# Fitting a minibinder to a methionine-rich helical surface

How does a small helical protein grip a surface that mixes oily and charged side chains? The site on this target, a viral A-type inclusion protein from Cytophagales, is rich in flexible, hydrophobic methionines, interspersed with aspartates and lysines that are costly to bury without a partner. No binding has been measured here; all structures and outcomes come from a prediction model.

Target sequence: MKIITGVLLVFSLLAGSCQSETKEHSHPDGTTNAAGPVAELEKQVLATHDSVMTQMSELMRLKKVVSTQLEKATDAATKQRGLAVREQLDGADQLMMDWMHEYNGDTLKKLDQAQGLVYLKDQQTKVNTVREAMQKSLADAKRYVD

Starting binder: MRFLRSPENREFLRYFMKYFRMQGGIRNEREFERFFEENEGIEDEEELFELLVREFPNVRDERRVRRAFRRFIRALRQ

Predicted structure:
């Protein structure tokens, strides 16, 4: 674990930038929830999902290419690597599909602000896991096919 | 719907369907598939999108969904 002390003057950067917008953006009329903390965190969660969504065509392409190379592989080591890579791609696909099935905007409507933030922080962790699995599976698959 | 014959296109449709459901557009996959079956032959992506939001008016963020739809349709044409 690395401790980045001097660079974490960035705390003031993160806090200053985010808090400056948050505090200055405490909604003068206070009637629109679209810009509230829950809405802002949901926007971040969905932005991560949208980023993973842009990778789905490459996922589909690599699943096909890896499967084709597995049919041609003649040595056991290459076959074992290809099977592991295909399992990773299938796993990333399943995580994405499961997350999209689980995520529920109607749940947010039923929660108060504190509960909504807890729900969204949990969902943020989950969608970040999807993104990481997607990135790793795509990288390993690209290495395998080239 | 000719584009539903390709495994890749069906997989894209599954992903967009989940996304559209997340945005409040549909409640189940059959509604989404029926829409595309009923609008077979519409080639103009903007016309198709306008019909989609007319059929499913509860979609939360139409501008975001329109961008995702354009990516989806353009991927199907690849």
């Amino acid at each position: 674990m690395k401790i980045i002390t001097g660079v974490l003057l960035v705390f003031s950067l993160l806090a200053g930038s985010c808090q400056s917008e948050t505090k200055e953006h405490s909604h003068p009329d206070g009637t629109t929830n679209a810009a509230g903390p829950v809405a802002e965190l949901e926007k971040q969660v969905l932005a991560t999902h949208d980023s993973v969504m842009t990778q789905m065509s490459e996922l589909m392409r690599l699943k096909k290419v890896v499967s084709t190379q597995l049919e041609k592989a003649t040595d056991a080591a290459t076959k074992q690597r290809g099977l592991a890579v295909r399992e990773q791609l299938d796993g990333a696909d399943q995580l994405m599909m499961d997350w999209m099935h689980e995520y529920n905007g109607d749940t947010l409507k039923k929660l108060d602000q504190a509960q909504g933030l807890v729900y969204l922080k949990d969902q943020q962790t989950k969608v970040n896991t999807v993104r990481e699995a997607m990135q790793k599976s795509l990288a390993d698959a690209k290495r395998y096919v080239d | 719907m000719r584009f539903l014959r390709s495994p890749e296109n069906r997989e894209f449709l599954r992903y967009f369907m989940k996304y559209f459901r997340m945005q409040g557009g549909i409640r189940n996959e059959r509604e989404f598939e029926r829409f595309f079956e009923e609008n077979e032959g519409i080639e103009d992506e903007e016309e198709l999108f306008e019909l989609l939001v007319r059929e499913f008016p509860n979609v939360r963020d139409e501008r975001r969904v329109r961008r995702a739809f354009r990516r989806f349709i353009r991927a199907l044409r690849q």

Mutations are always in the binder. Each variant is made from, and compared with, the baseline, meaning the best design so far.

## F12L

F12, on binder helix 1, rests against target S57 and M60. Swapping in leucine is predicted to make a stronger binder. L12 keeps only the M60 contact, so the gain may come from an easier fit for a smaller, nonaromatic side chain. F12L enters the baseline.

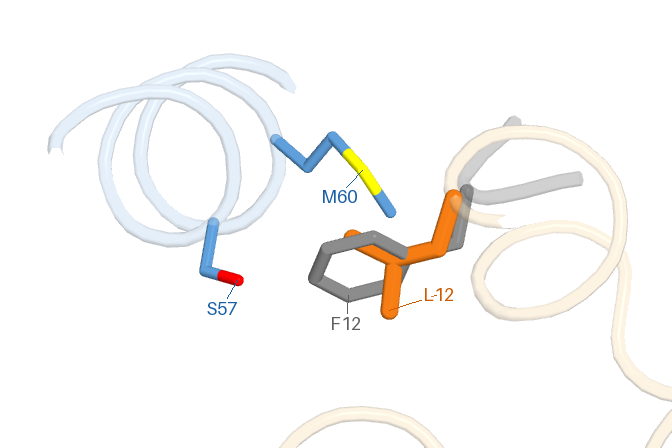
F12L, with the old side chain in gray, the new one in orange, and target S57 and M60 in blue. Dashes in these pictures mark polar contacts in a single prediction; the text counts only contacts that most of the models share.

## E11R+L12F

Binder E11 touches target M60 and pairs with K63, but sits near the like charge of D93; binder L12 also touches M60. What this pair does in the model is reduce binding. R11 forms a salt bridge with target D93, F12 meets target M56, S57 and M60, and the binder shifts. Undoing F12L may explain part of the loss.

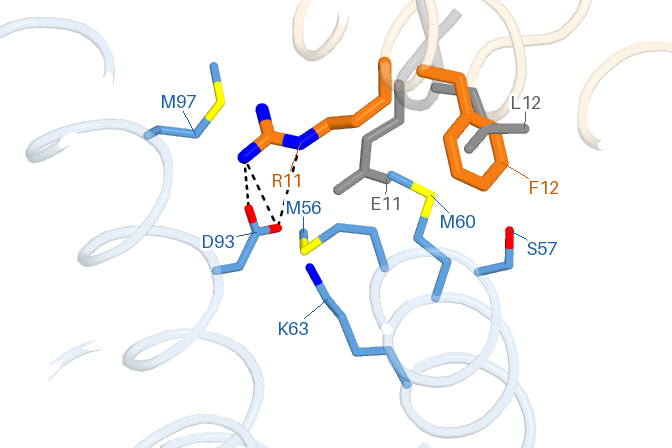
E11R+L12F beside target M56, S57, M60, K63 and D93.

## E8D+R64K+A75P

Binder E8 touches target M60 and pairs with K64. On binder helix 4, R64 lies against target L46 and pairs with D50, while A75 grazes target S57. The predicted interaction suffers. Both salt bridges survive, but the new lysine loses arginine's packing on target L46 and D50. That loss or proline's tendency to disrupt helices could be responsible.

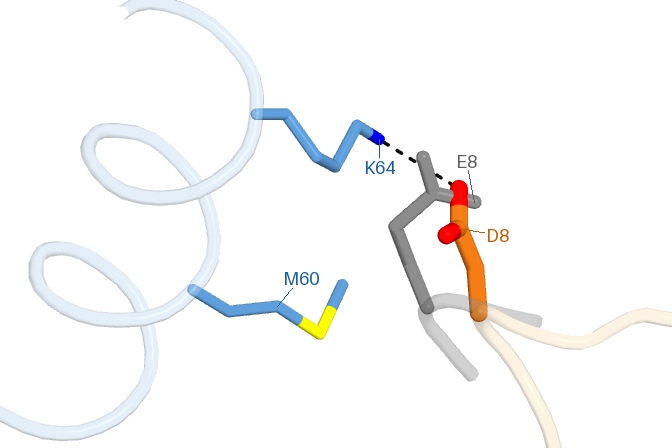
E8D beside target M60 and K64.

## E8I

This mutation removes the binder carboxylate that pairs with target K64, next to M60. With isoleucine swapped in, the binder is expected to be weaker. I8 only brushes target M60, and the salt bridge is gone, suggesting that a negative charge is useful here.

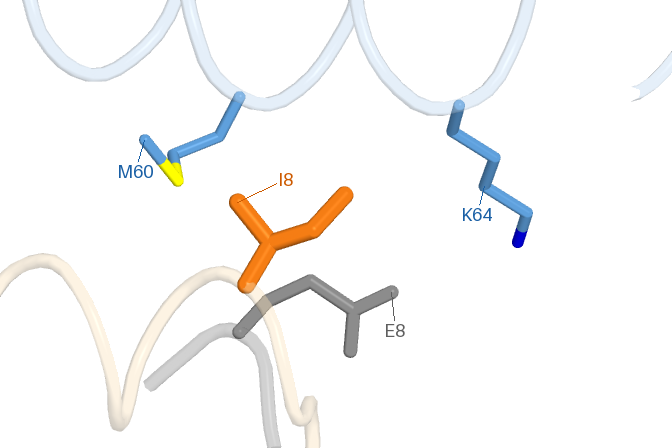
E8I with target M60 and K64.

## E11F+L12W

Aromatic rings replace binder E11 and L12, which both touch target M60, with E11 also pairing with target K63. The computed effect is to reduce binding. F11 covers target M56 and M60, W12 meets target M56 and S57, and the binder moves. The salt bridge is lost, and the rings may be too bulky for helix 1 to sit as before.

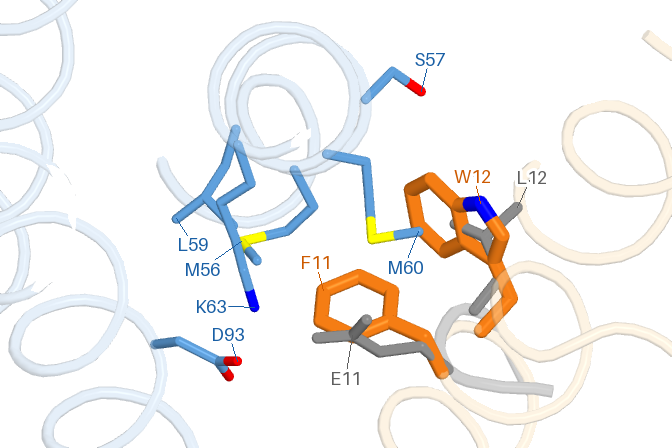
E11F+L12W among target M56, S57, M60 and K63.

## Y15R+Y19M+R64I

Binder Y15 lies among target M56, M60 and M97 and hydrogen-bonds to D93. Binder Y19 touches target H49 and M53, and binder R64 holds target L46 and D50. The modelled interaction suffers greatly. The model cannot place this variant reliably, so its contacts are unknown. Removing aromatic packing and a salt bridge together plausibly loosens both contacting helices.

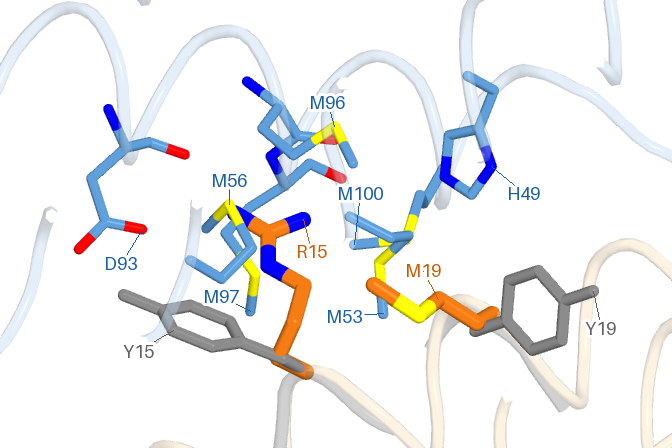
Y15R+Y19M laid onto the earlier design's pose, near target H49, M53, M56, D93 and M97.

## E11H+E62T+R71Q

Binder E11 contacts target M60 and K63; on binder helix 4, E62 has no lasting partner and R71 leans on target T54. Swapping in these three residues is predicted to leave a far weaker binder. No dependable binding arrangement emerges, so contacts cannot say which mutation does the damage.

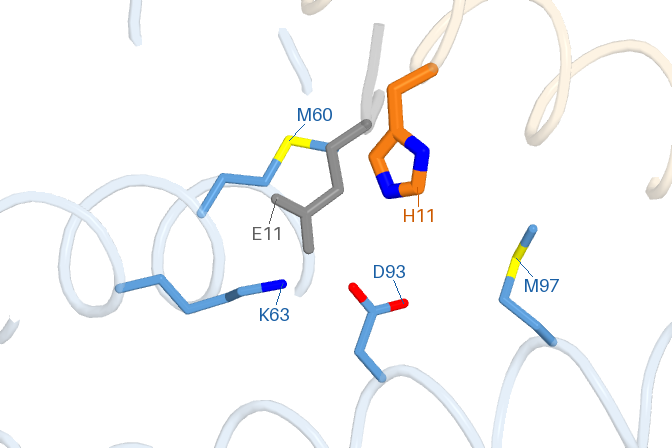
E11H near target M60, K63, D93 and M97.

## L12V+K18Q+R71I

In the baseline, L12 touches target M60, K18 spans target M97 and M100, and R71 meets target T54. What these mutations do, by prediction, is reduce binding. V12 and I71 keep their partners, but Q18 no longer reaches target M100. The binder shifts, and its loop residue R60 loses a salt bridge to target E42. Shorter reach is a possible cause, though no mutation is isolated.

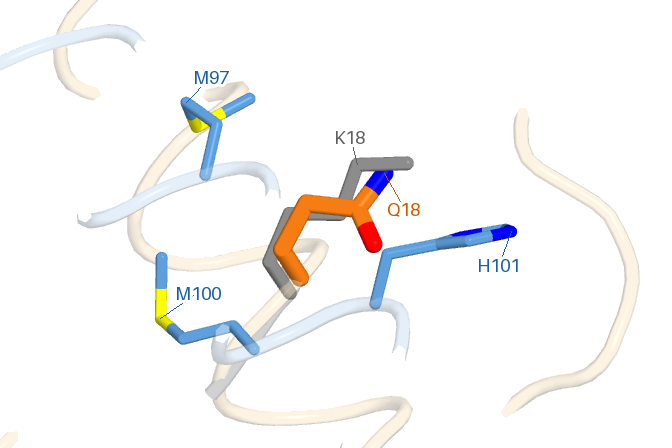
K18Q beside target M97, M100 and H101.

## Y15V+E62R

Binder Y15 contacts target M56, M60, M97 and D93, whereas binder E62 makes no consistent contact. The computed interaction benefits. V15 settles among target M53, M56 and M97, binder L12 gains target M56, and binder R62 stays unengaged.

A compact hydrophobic residue may seat the helix better, outweighing the lost hydrogen bond to target D93 and the lost salt bridge between binder R60 and target E42. A longer-range charge effect from E62R is also possible. Both mutations join F12L in the baseline.

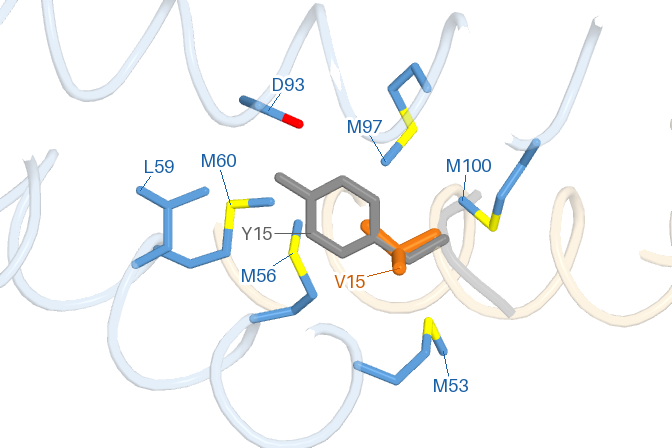
Y15V among target M53, M56, M60, D93 and M97.

## E8K

Binder E8 lies along target K64 and pairs with its charge. Swapping in lysine leaves a weaker binder in the model. K8 only skims target M60, the binder shifts, and its L12 loses target M56. Replacing attraction to target K64 with repulsion is the likely cause.

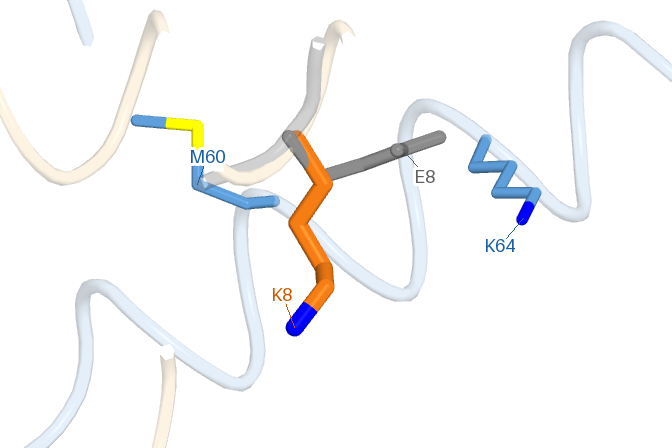
E8K next to target M60 and K64.

## R64V

Binder R64 rests on target L46 and D50 and forms a salt bridge with the latter. What valine does is sharply reduce predicted binding. The model no longer finds a convincing placement for the binder. Since this mutation stands alone, it points to R64 as an anchor, probably through both its reach and its charge.

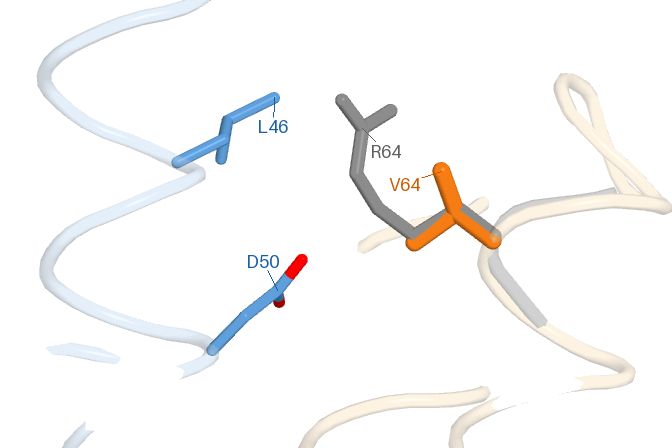
R64V laid onto the earlier design's pose, beside target L46 and D50.

## E11A+Y19F+A68L

Binder E11 touches target M60, near both the opposite charge of K63 and the like charge of D93. Binder Y19 lies on target H49 and M53, and A68, on binder helix 4, has no stable contact. The predicted interaction benefits greatly. A11 keeps target M60, F19 keeps target H49 and M53, and L68 now reaches target D50 and M53.

Leucine may fill an empty space, alanine may relieve repulsion from target D93 at the price of a salt bridge, and phenylalanine sheds a hydroxyl that could be costly to bury. Their shares cannot be separated, and all three enter the baseline.

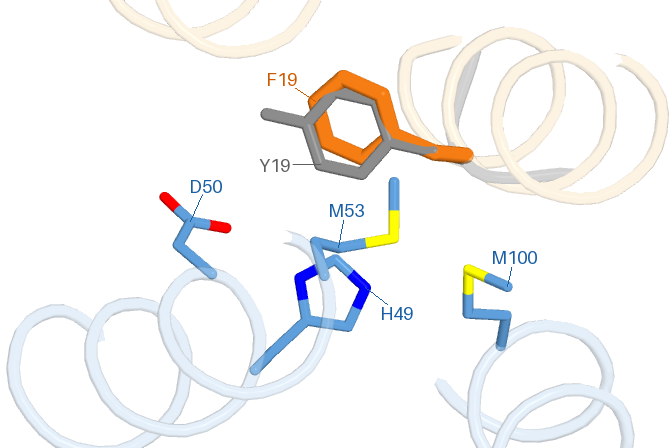
Y19F with target H49, D50, M53 and M100.

## L12A+V15K

Binder L12 now covers target M56, S57 and M60, and binder V15 sits among target M53, M56 and M97. Swapping in alanine and lysine is expected to give a much weaker binder. A12 retains only target M60, while K15 loses target M53 and pairs with D93. The new salt bridge apparently cannot repay thinner packing and a charge placed among methionines.

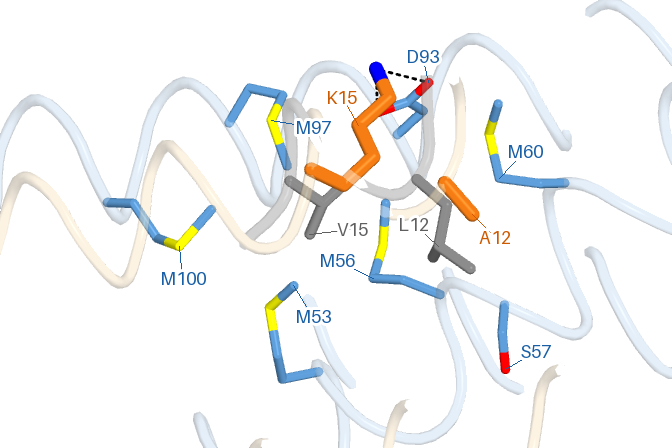
L12A+V15K among target M53, M56, M60, D93 and M97.

## E8R+M22L+R64L

Binder E8 touches target K64, binder M22 nestles among target H49, W99, M100 and Y103, and binder R64 holds target L46 and D50. Together, these mutations cut modelled binding severely. The variant's position is too uncertain to assign contacts. Given R64V, losing that arginine may be enough, so little can be concluded about M22L.

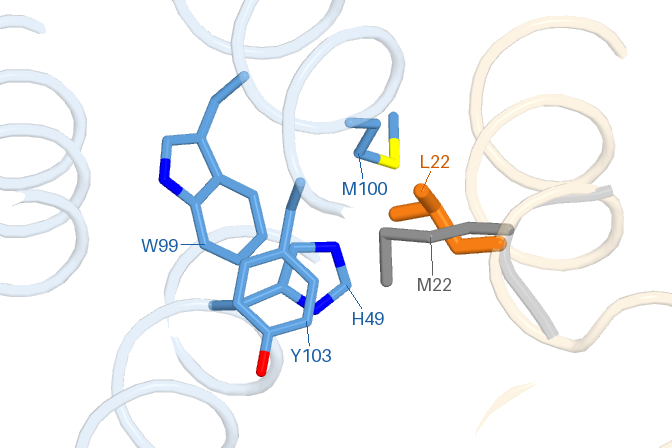
M22L laid onto the earlier design's pose, with target H49, W99, M100 and Y103.

## R14K+K18R+E50D

Binder K18 lies across target M97 and M100, while binder R14 (helix 1) and E50 (helix 3) have no regular target partners. The interaction is predicted to suffer badly, although every charge is conserved. R18 trades target M100 for a salt bridge with D93, and K14 meets target M60. The binder shifts and its L12 loses target M56 and M60, suggesting that helix 1 is drawn out of its seat.

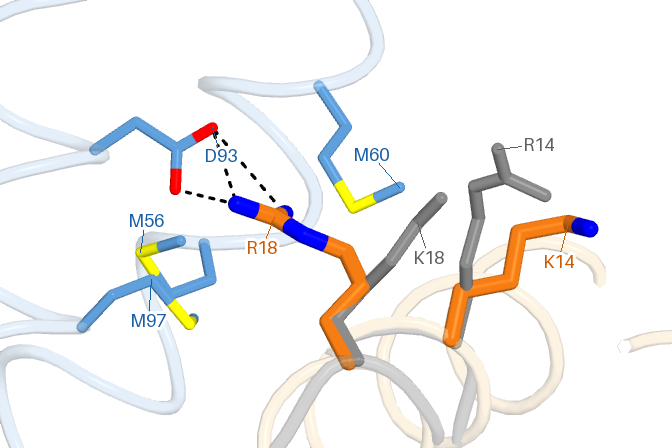
R14K+K18R, with the old binder laid onto the new pose, near target M56, M60, D93 and M97.

## K18R+R71L

Binder K18 contacts target M97 and M100, and binder R71 contacts target T54. Swapping in arginine and leucine leaves a far weaker binder, by prediction. R18 keeps only target M97, and L71 hardly reaches target T54. As the binder moves, its L12 loses target M60 and its M22 loses target H49 and W99. Disturbed packing along helix 1 probably contributes.

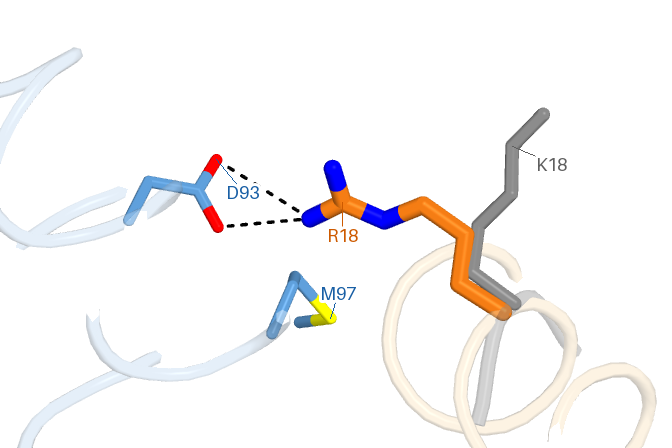
K18R, with the old binder laid onto the new pose, beside target D93 and M97.

## K18R

Here the only mutation is at binder K18, the partner of target M97 and M100. What arginine does on its own is greatly reduce computed binding. R18 keeps target M97, loses M100 and pairs with D93, and the binder adopts a different pose. All three K18R variants lose this residue's M100 contact and move, suggesting that lysine's slim chain fits where the broad guanidinium group does not.

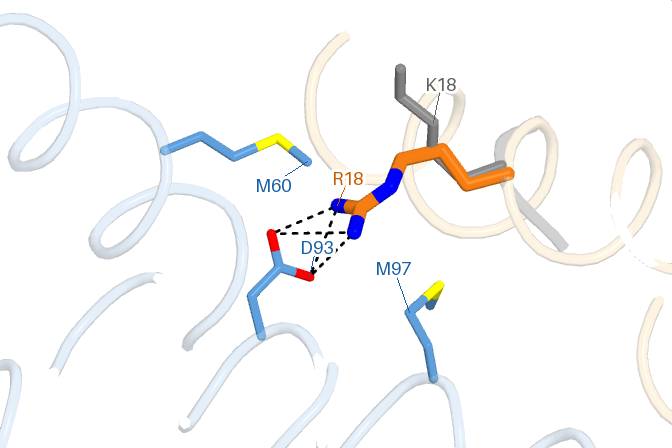
K18R near target M60, D93 and M97, with the old binder laid onto the new pose.

## E8I

In the present baseline, binder E8 rests against target K64 without a salt bridge. The modelled interaction with the E8I variant suffers. I8 still touches target K64, but binder K18 loses target M100 and binder F72 loses target M53. Glutamate may offer a looser electrostatic attraction, though the local contacts do not explain these distant losses.

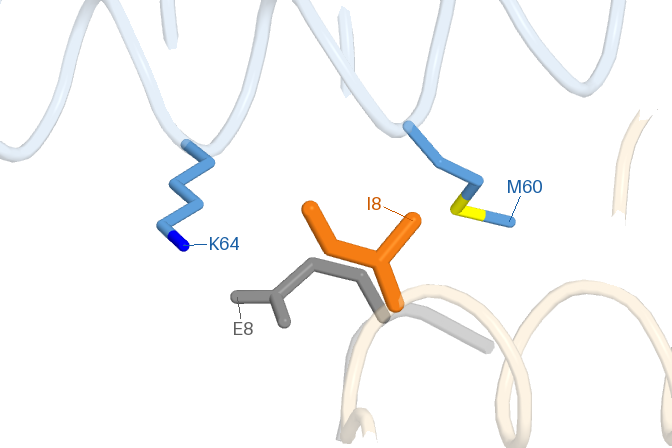
E8I alongside target M60 and K64.

## M22F

Binder M22 is surrounded by target H49, W99, M100 and the loop residue Y103. Swapping in phenylalanine is predicted to make a much weaker binder. F22 loses target H49 while keeping the rest, and target M100 gains binder F19 but loses binder K18. A rigid ring probably cannot adapt to this pocket as methionine does.

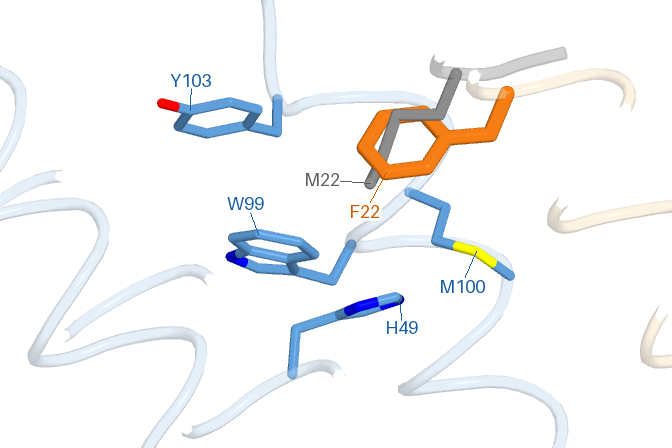
M22F among target H49, W99, M100 and Y103.

## E11A+F12L+Y15V+Y19F+E62R+A68L

The best design is the baseline reached with E11A+Y19F+A68L, which also carries F12L and Y15V+E62R. It is predicted to bind far better than the starting binder, and the model is confident about its interface.

Final binder: MRFLRSPENRALLRVFMKFFRMQGGIRNEREFERFFEENEGIEDEEELFELLVREFPNVRDRRRVRRLFRRFIRALRQ

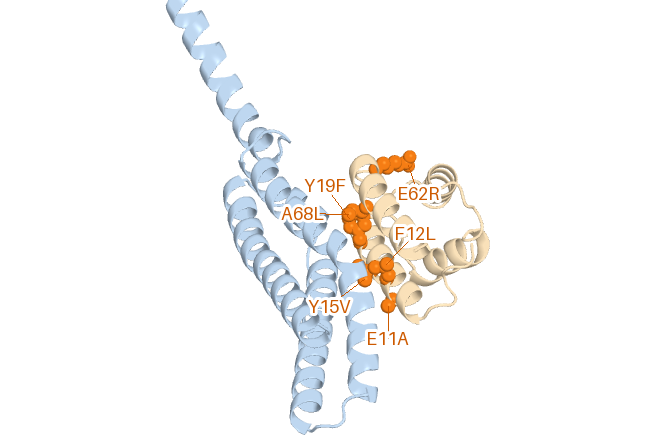
The whole final complex, with the target in pale blue, the binder in pale orange, and side chains that differ from the start as orange spheres.

The predictions favor small to medium hydrophobic side chains where binder helix 1 crosses the target's methionines: A11, L12 and V15 together cover target M53, M56, M60 and M97. Further along, they favor lysine at 18 across target M97 and M100, an aromatic ring at 19 against target H49 and M53, and flexible methionine at 22 in the target's aromatic pocket. Glutamate suits position 8, beside target K64.

On binder helix 4, the favored design has arginine at 64 to engage target L46 and D50, and leucine at 68 to reach target M53, supported by binder R71 and F72.

The model argues most directly against isoleucine or lysine at 8, phenylalanine at 12 or 22, arginine at 18 and valine at 64. Combined mutations also cast doubt on positive charge at 15 and proline in helix 4. Packing should not be traded for a salt bridge to target D93: every variant that forms one, whether from position 11, 15 or 18, is predicted to bind less well.